# Designing a minibinder against a Bet v I/Major latex protein domain

A lysine on a target helix sits at the heart of this site, offering both a positive charge and a long hydrocarbon stem to pack against. The target is a Bet v I/Major latex protein domain-containing protein from Pentapetalae, and the binder is a 68-residue, three-helix miniprotein. Every structure and binding outcome here is computed, not measured.

Target sequence: MEGKKWEGKVSTRLRRARAKQIWSLFKDFFNLHKWFSGLETSYGIYGSNGELGCIRYCLGGSIPSSDGCAAWSKEKLIAIDEINLSLSYEIVGSNIGFNSYVSTIRVSPADNGDGCMIEWSFVVDPVNGLNVEDLVTKYKLGLESMAKKMEEALNY

Starting binder: SDYSSDESIEERARELIRRLVRRMKAAAPPNASGEDLRRAALQLIGFLFWDLPAETIQEVVREVLREN

Predicted structure:
């Protein structure tokens, strides 16, 4: 039986970085770990970086003890739009219980011409042990943190 | 206003982790071991909270799992 899917959308404003600068960082698909410090690493396992159909492997933060099993995901780029600066990816394998997961990133110029906006949305089957409000809150916090790291890396 | 500092992001993340672990603990099957709960919590939360060190996540998880 198909249950109701969870949907969430968060956004953040970057005051200085321009949309195409931020877009180039997201297009560097295999290097997601640069912006998410909880990822120990990420790298390409299929296809060419940033091309439709490529797959990245993402390894979550390791548990210091040897008895831990780190979270991981394999994420496929399923849509990319260089004109509208958006991309979508899906999880094609993981050990974190996300099923039928699709996420979309869009970067757009700010209305006043300074800086840009990042929108991050997801669609996923209900996740055991979570509720959708908590997942949205986690996405907002992660987006805020990532945006700060990106602007720092661009020397703003 | 609506902008978060690094310290504010971490505090909000810790509180969210506590809420998630409490919910996982409350929803666990009656026969789940404490070690099974710890591993499941660390695996899911470690991946989901990419701005906290692994040690910090482990600390919060242990604190919640010790609660009555």
């Amino acid at each position: 039986m198909e249950g109701k899917k969870w949907e969430g959308k968060v956004s953040t404003r970057l005051r200085r970085a321009r949309a195409k600068q931020i877009w180039s960082l997201f297009k560097d698909f295999f290097n997601l770990h640069k912006w998410f410090s909880g990822l120990e690493t990420s790298y390409g396992i299929y296809g060419s970086n940033g091309e439709l159909g490529c797959i990245r492997y993402c390894l979550g933060g390791s548990i210091p003890s040897s008895d831990g099993c780190a979270a991981w995901s394999k994420e496929k780029l399923i849509a990319i739009d260089e004109i509208n600066l958006s991309l979508s990816y899906e999880i094609v394998g993981s050990n974190i219980g996300f099923n039928s997961y699709v996420s979309t990133i869009r970067v757009s110029p700010a209305d006043n011409g300074d800086g840009c906006m990042i929108e991050w949305s997801f669609v996923v089957d209900p996740v055991n042990g979570l509720n959708v409000e908590d997942l949205v809150t986690k996405y907002k916090l992660g987006l805020e943190s990532m945006a700060k790291k990106m602007e720092e890396a661009l020397n703003y | 206003s609506d902008y978060s500092s690094d310290e504010s992001i971490e505090e909000r993340a810790r509180e969210l982790i506590r809420r998630l672990v409490r919910r996982m603990k409350a929803a666990a099957p009656p026969n789940a071991s404490g070690e099974d709960l710890r591993r499941a919590a660390l695996q899911l939360i470690g991946f989901l909270f990419w701005d906290l060190p692994a040690e910090t996540i482990q600390e919060v998880v242990r604190e919640v799992l010790r609660e009555n």

The lysine is K138. Binder helix 1 lies along its helix, while helix 2 reaches the neighboring target loops. Each mutant is compared with the parent sequence, the best design so far. Changes are always in the binder, and the residues they contact are the target's.

## Y to W at position 3, Q to E at position 58

Y3 rests on target K148, and Q58 grazes I63 and P64. Predicted affinity increases, and this mutant becomes the parent sequence. The pose shifts, leaving W3 without a steady partner, while E58 packs against I63 and hydrogen-bonds to S65. That grip on the loop may explain the gain.

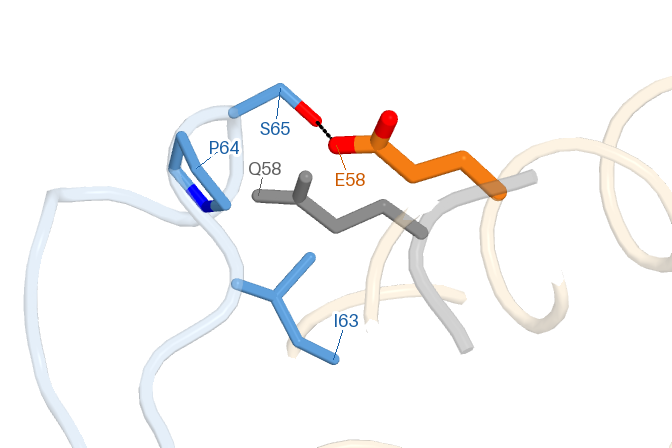
Q to E at position 58 beside target I63, P64 and S65, with the old side chain gray, the new orange and the target blue. Each close-up shows one of several predicted models, with close polar atoms joined by dashes; only those that persist from model to model count as bonds in the text.

## L to F at position 20, R to Y at position 38, E to R at position 58

L20 touches target D134, R38 brushes S65, and E58 holds I63 and S65. The mutant is predicted to weaken binding greatly. F20 adds L130, but Y38 finds no partner and R58 loses the hydrogen bond. The shifted pose also breaks binder R39's salt bridge to target D67, so several losses may combine.

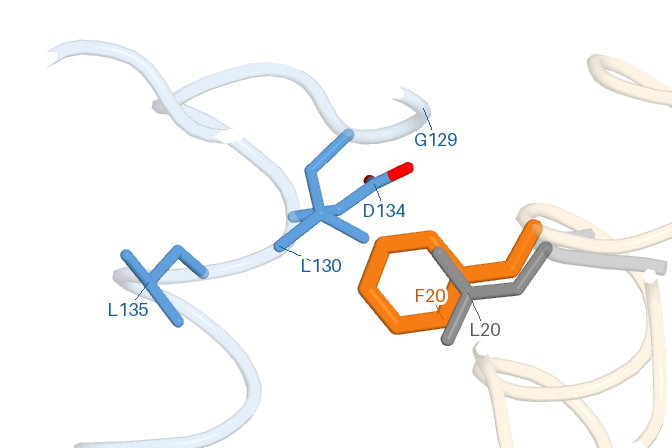
L to F at position 20 near target L130 and D134.

## D to E at position 6, R to A at position 39, F to I at position 47

D6 and R39 form salt bridges with target K148 and D67, and F47 contacts C69, A71 and I96. Predicted affinity decreases. The pose shifts and I47 retains only I96. Both salt bridges disappear, a plausible cost.

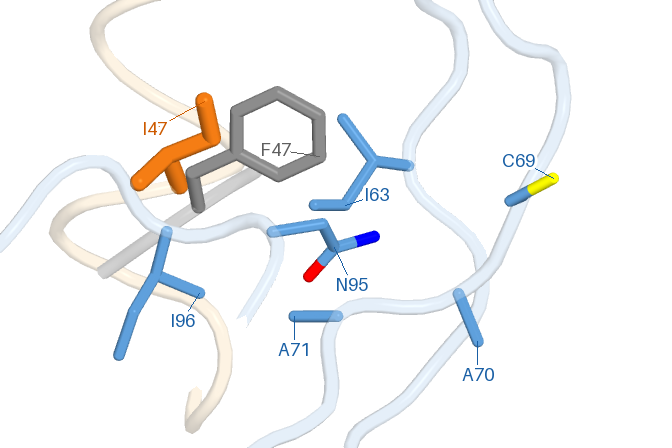
F to I at position 47 near target C69, A71 and I96.

## A to Q at position 13, L to I at position 20, F to I at position 47

A13 skims target L141, L20 meets D134, and F47 contacts C69, A71 and I96. The combination is expected to enhance affinity and is carried forward. In a shifted pose, Q13 packs against L141, I20 adds L130, and binder Q43 hydrogen-bonds to target S65. I47 appeared in the previous mutant too, so its companions seem to matter.

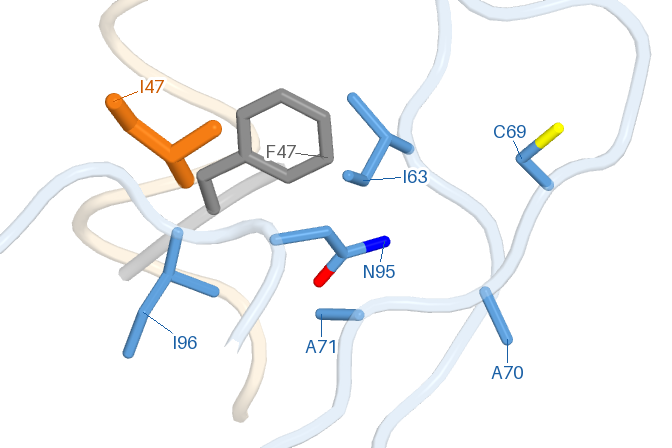
F to I at position 47 near target I63, A71 and I96.

## I to L at position 20, L to E at position 42

I20 sits against target L130 and D134, and L42 against P64. These changes are computed to be unfavorable. L20 keeps both partners, while E42 hydrogen-bonds to S65 and binder Q43's bonds there rearrange. A charge may suit the proline ring less well than leucine does.

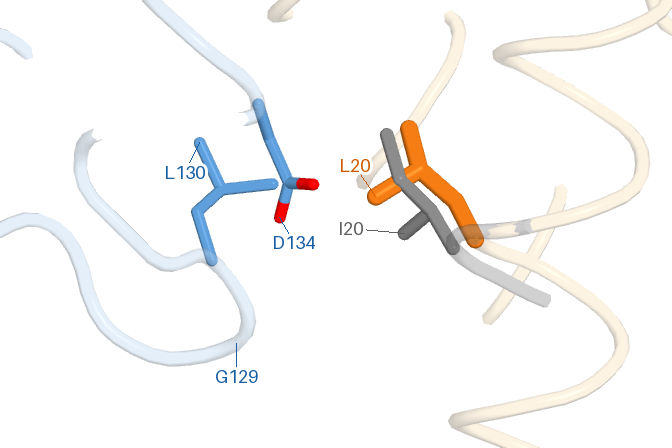
I to L at position 20 near target L130 and D134.

## Q to F at position 13, I to F at position 47

Q13 contacts target L141, and I47 contacts I96. Predicted affinity stays about level, and the parent sequence stands. F13 adds K138 and F47 adds I63, S66 and N95, but binder L42 and I57 leave target P64, perhaps canceling the benefit.

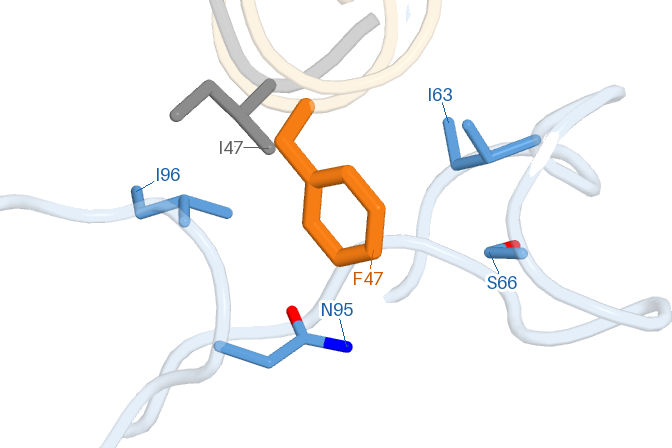
I to F at position 47 near target I63, S66, N95 and I96.

## R to F at position 12, R to M at position 23, R to E at position 39

R12 pairs with target E144 and touches L141, R23 pairs with D134, and R39 grazes S65. Predicted affinity decreases sharply. F12 keeps L141 and E39 bonds to the S66 backbone, but both salt bridges vanish, as do binder Q43's bonds to target S65. Removing two positive charges from an acidic surface probably hurts, though their shares are unknown.

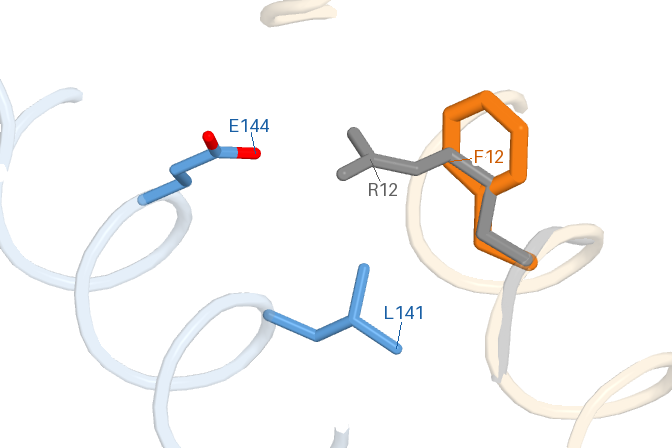
R to F at position 12 near target L141 and E144.

## L to K at position 44, E to R at position 58

L44 lies on target G129 and L130, and E58 brushes P64. The pair is expected to reduce affinity. R58 packs against P64, while K44 trades leucine's packing for a hydrogen bond to the N128 backbone, probably a poor exchange beside a nonpolar patch.

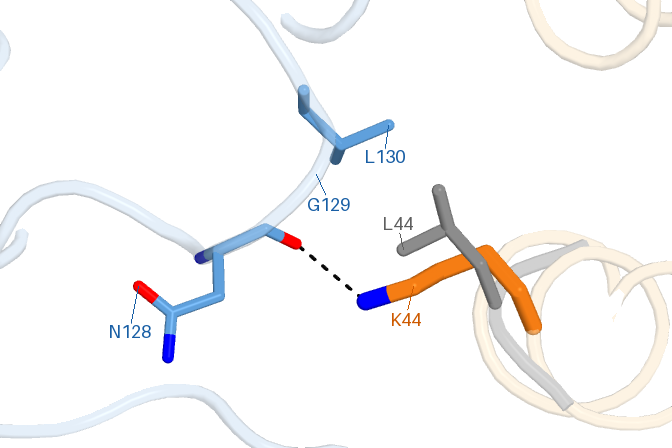
L to K at position 44 near target N128, G129 and L130.

## I to V at position 9, L to F at position 16, I to L at position 57

I9 touches target E144 and S145, L16 spans D134, T137 and K138, and I57 meets P64. This set is computed to be strongly unfavorable. V9 loses contact, while F16 and L57 keep their partners. Binder R19 loses its salt bridge to target D134, possibly because the ring crowds the helices.

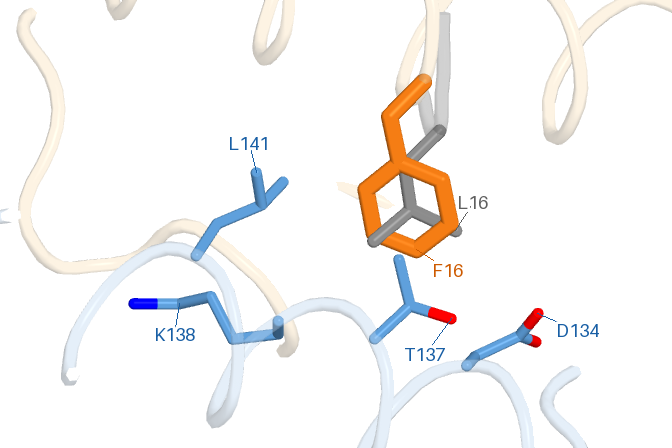
L to F at position 16 near target D134, T137 and K138.

## L to Q at position 16, D to E at position 51, E to G at position 58

L16 spans target D134, T137 and K138, D51 pairs with K138, and E58 skims P64. A large decrease in affinity is predicted. E51 keeps the salt bridge, but Q16 bonds to the D134 backbone and gives up the lysine's stem. G58 touches nothing and may also destabilize its helix.

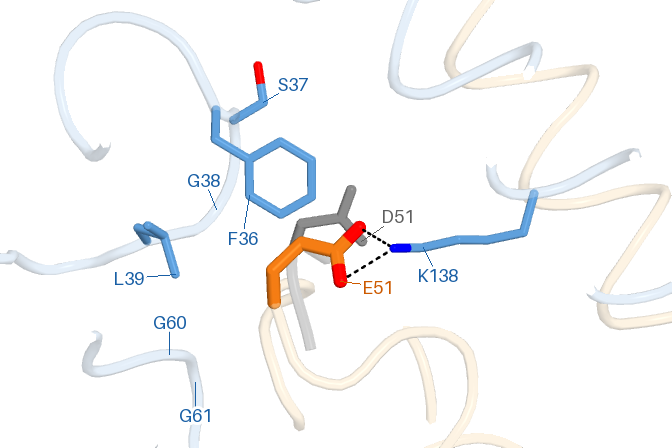
D to E at position 51 near target F36, G38 and K138.

## D to E at position 2, W to F at position 3, I to V at position 47

D2 and W3 have no steady partners, and I47 touches target I96. Predicted affinity is essentially unchanged, so the parent sequence stays. E2 and F3 remain free and V47 still reaches I96, suggesting that position 47 tolerates several nonpolar sizes.

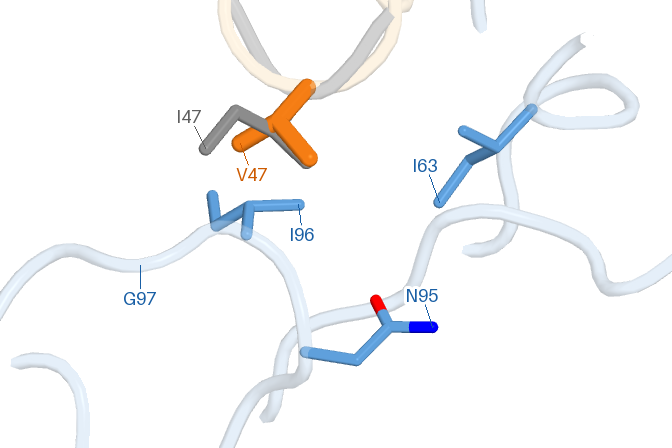
I to V at position 47 near target I96.

## I to K at position 9, D to H at position 51

I9 contacts target E144 and S145, and D51 pairs with K138. The changes are expected to reduce affinity substantially. K9 hydrogen-bonds to S145, while H51 touches G38 and forms no salt bridge. Leaving K138 without its counter-charge is a likely contributor.

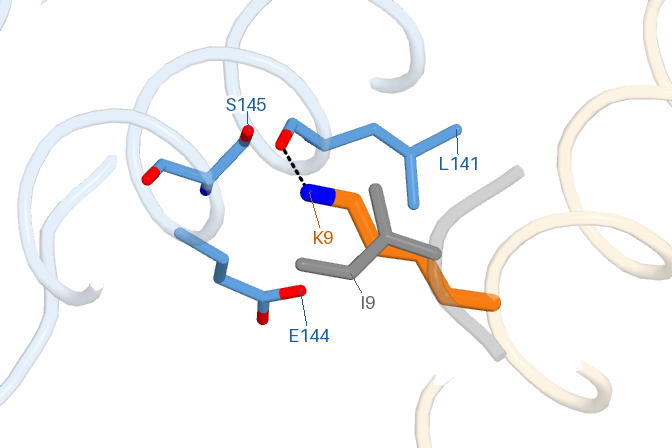
I to K at position 9 near target E144 and S145.

## S to D at position 1, L to M at position 16

S1 has no steady contact, and L16 covers target D134, T137 and K138. This mutant is predicted to weaken binding. D1 stays free and M16 keeps the same partners, so the contacts offer no explanation.

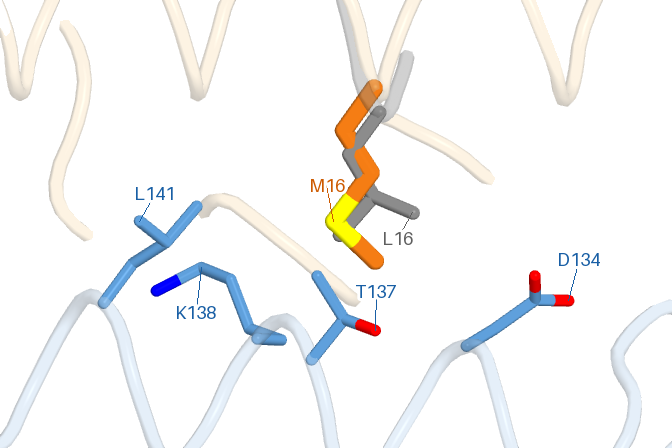
L to M at position 16 near target D134, T137 and K138.

## Q to R at position 13, L to W at position 44, D to Y at position 51

Q13 meets target L141, L44 meets G129 and L130, and D51 pairs with K138. Predicted affinity decreases. R13 keeps L141, W44 moves to V127 and N128, and Y51 packs against F36, G38 and K138. The new packing apparently cannot replace the salt bridge and the L130 contact.

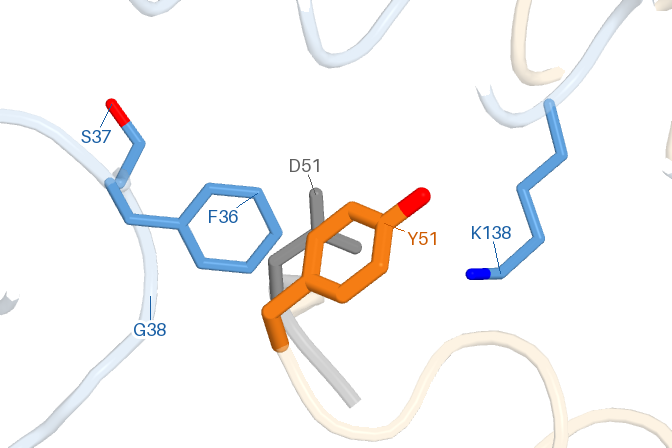
D to Y at position 51 near target F36, G38 and K138.

## L to F at position 16, Q to N at position 43, A to I at position 54

L16 covers target D134, T137 and K138, Q43 bonds to S65, and A54 touches P64. The result is computed to be unfavorable. The pose shifts, F16 adds L141, and I54 moves to S62. N43 only grazes S66, suggesting a looser hold on this loop.

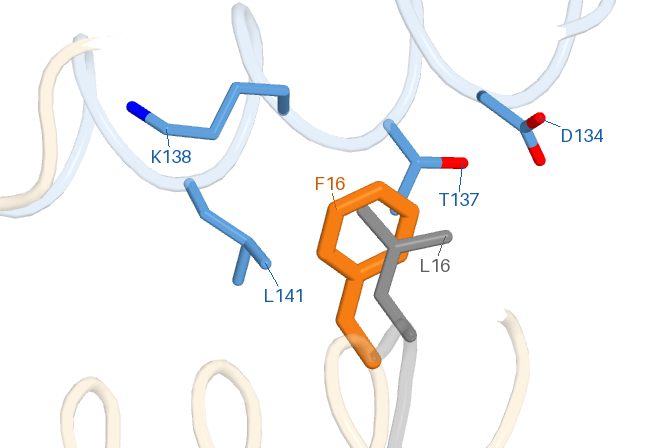
L to F at position 16 near target T137, K138 and L141.

## S to L at position 4, I to N at position 9, R to A at position 12

S4 has no steady partner, I9 touches target E144 and S145, and R12 contacts L141 and pairs with E144. The mutant is predicted to strengthen binding and becomes the parent sequence. L4 brushes the target helix, N9 hydrogen-bonds to the L141 backbone, and A12 still touches L141. Binder W3 and Q13 gain hydrogen bonds to target T12 and K138. Smaller side chains may let helix 1 settle more snugly, and the E144 salt bridge appears dispensable.

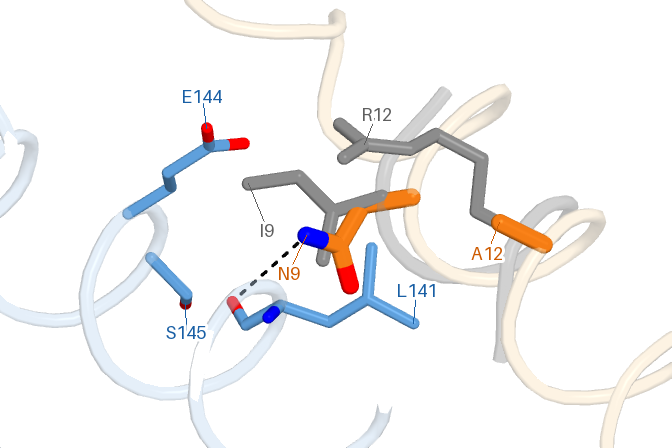
I to N at position 9 and R to A at position 12 near target L141, E144 and S145.

## L to I at position 42, F to L at position 49, D to L at position 51

L42 contacts target P64, F49 lies on K138, and D51 touches G38 and pairs with K138. Predicted affinity decreases. I42 moves to I63, and L49 to I63 and A71. L51 bonds to S37 through its backbone and touches K138, but cannot balance its charge, which probably contributes to the loss.

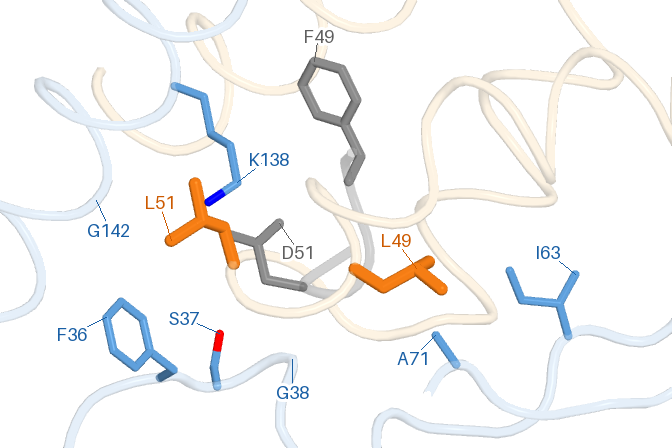
D to L at position 51 and F to L at position 49 near target S37, I63, A71 and K138.

## The final design

The best design is the mutant that introduced L4, N9 and A12. Its predicted binding is far stronger than the starting binder's, and its interface is modelled with confidence.

Final binder: SDWLSDESNEEAQRELIRRIVRRMKAAAPPNASGEDLRRAALQLIGILFWDLPAETIEEVVREVLREN

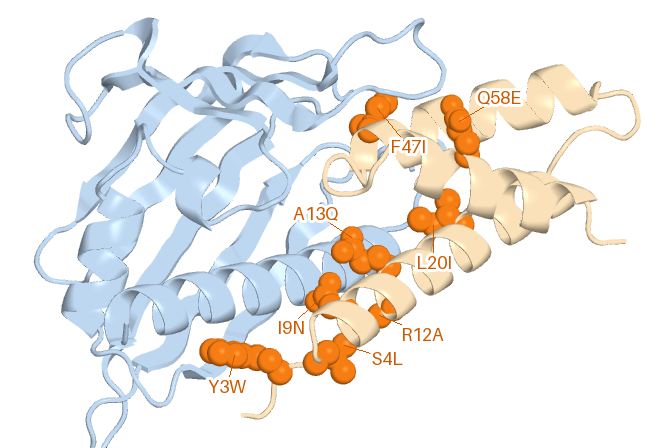
The final complex, with the target pale blue, the binder pale orange and side chains that differ from the start as orange spheres.

## What this target wants

The predictions favor surrounding target K138 with nonpolar packing from binder L16, L48 and F49, a hydrogen bond from Q13 and a salt bridge from D51. Along the same helix, they favor binder R19 and R23 opposite target D134, and the compact N9 and A12 against target L141. Binder W3 covers the helix's far end, beside D6, which pairs with target K148.

The target loops mostly suit nonpolar partners: binder I20 and L44 on L130, I47 and W50 on I96, and L42, A54 and I57 on P64. Binder Q43 adds a backbone hydrogen bond to target S65.

Every mutant replacing binder L16, L42, L44 or D51 has lower predicted affinity, as does the one removing R23. These changes always come with others, so they are warnings rather than isolated effects. The predictions favor leaving those positions alone, and they do not reward bulk simply because it touches more of the target.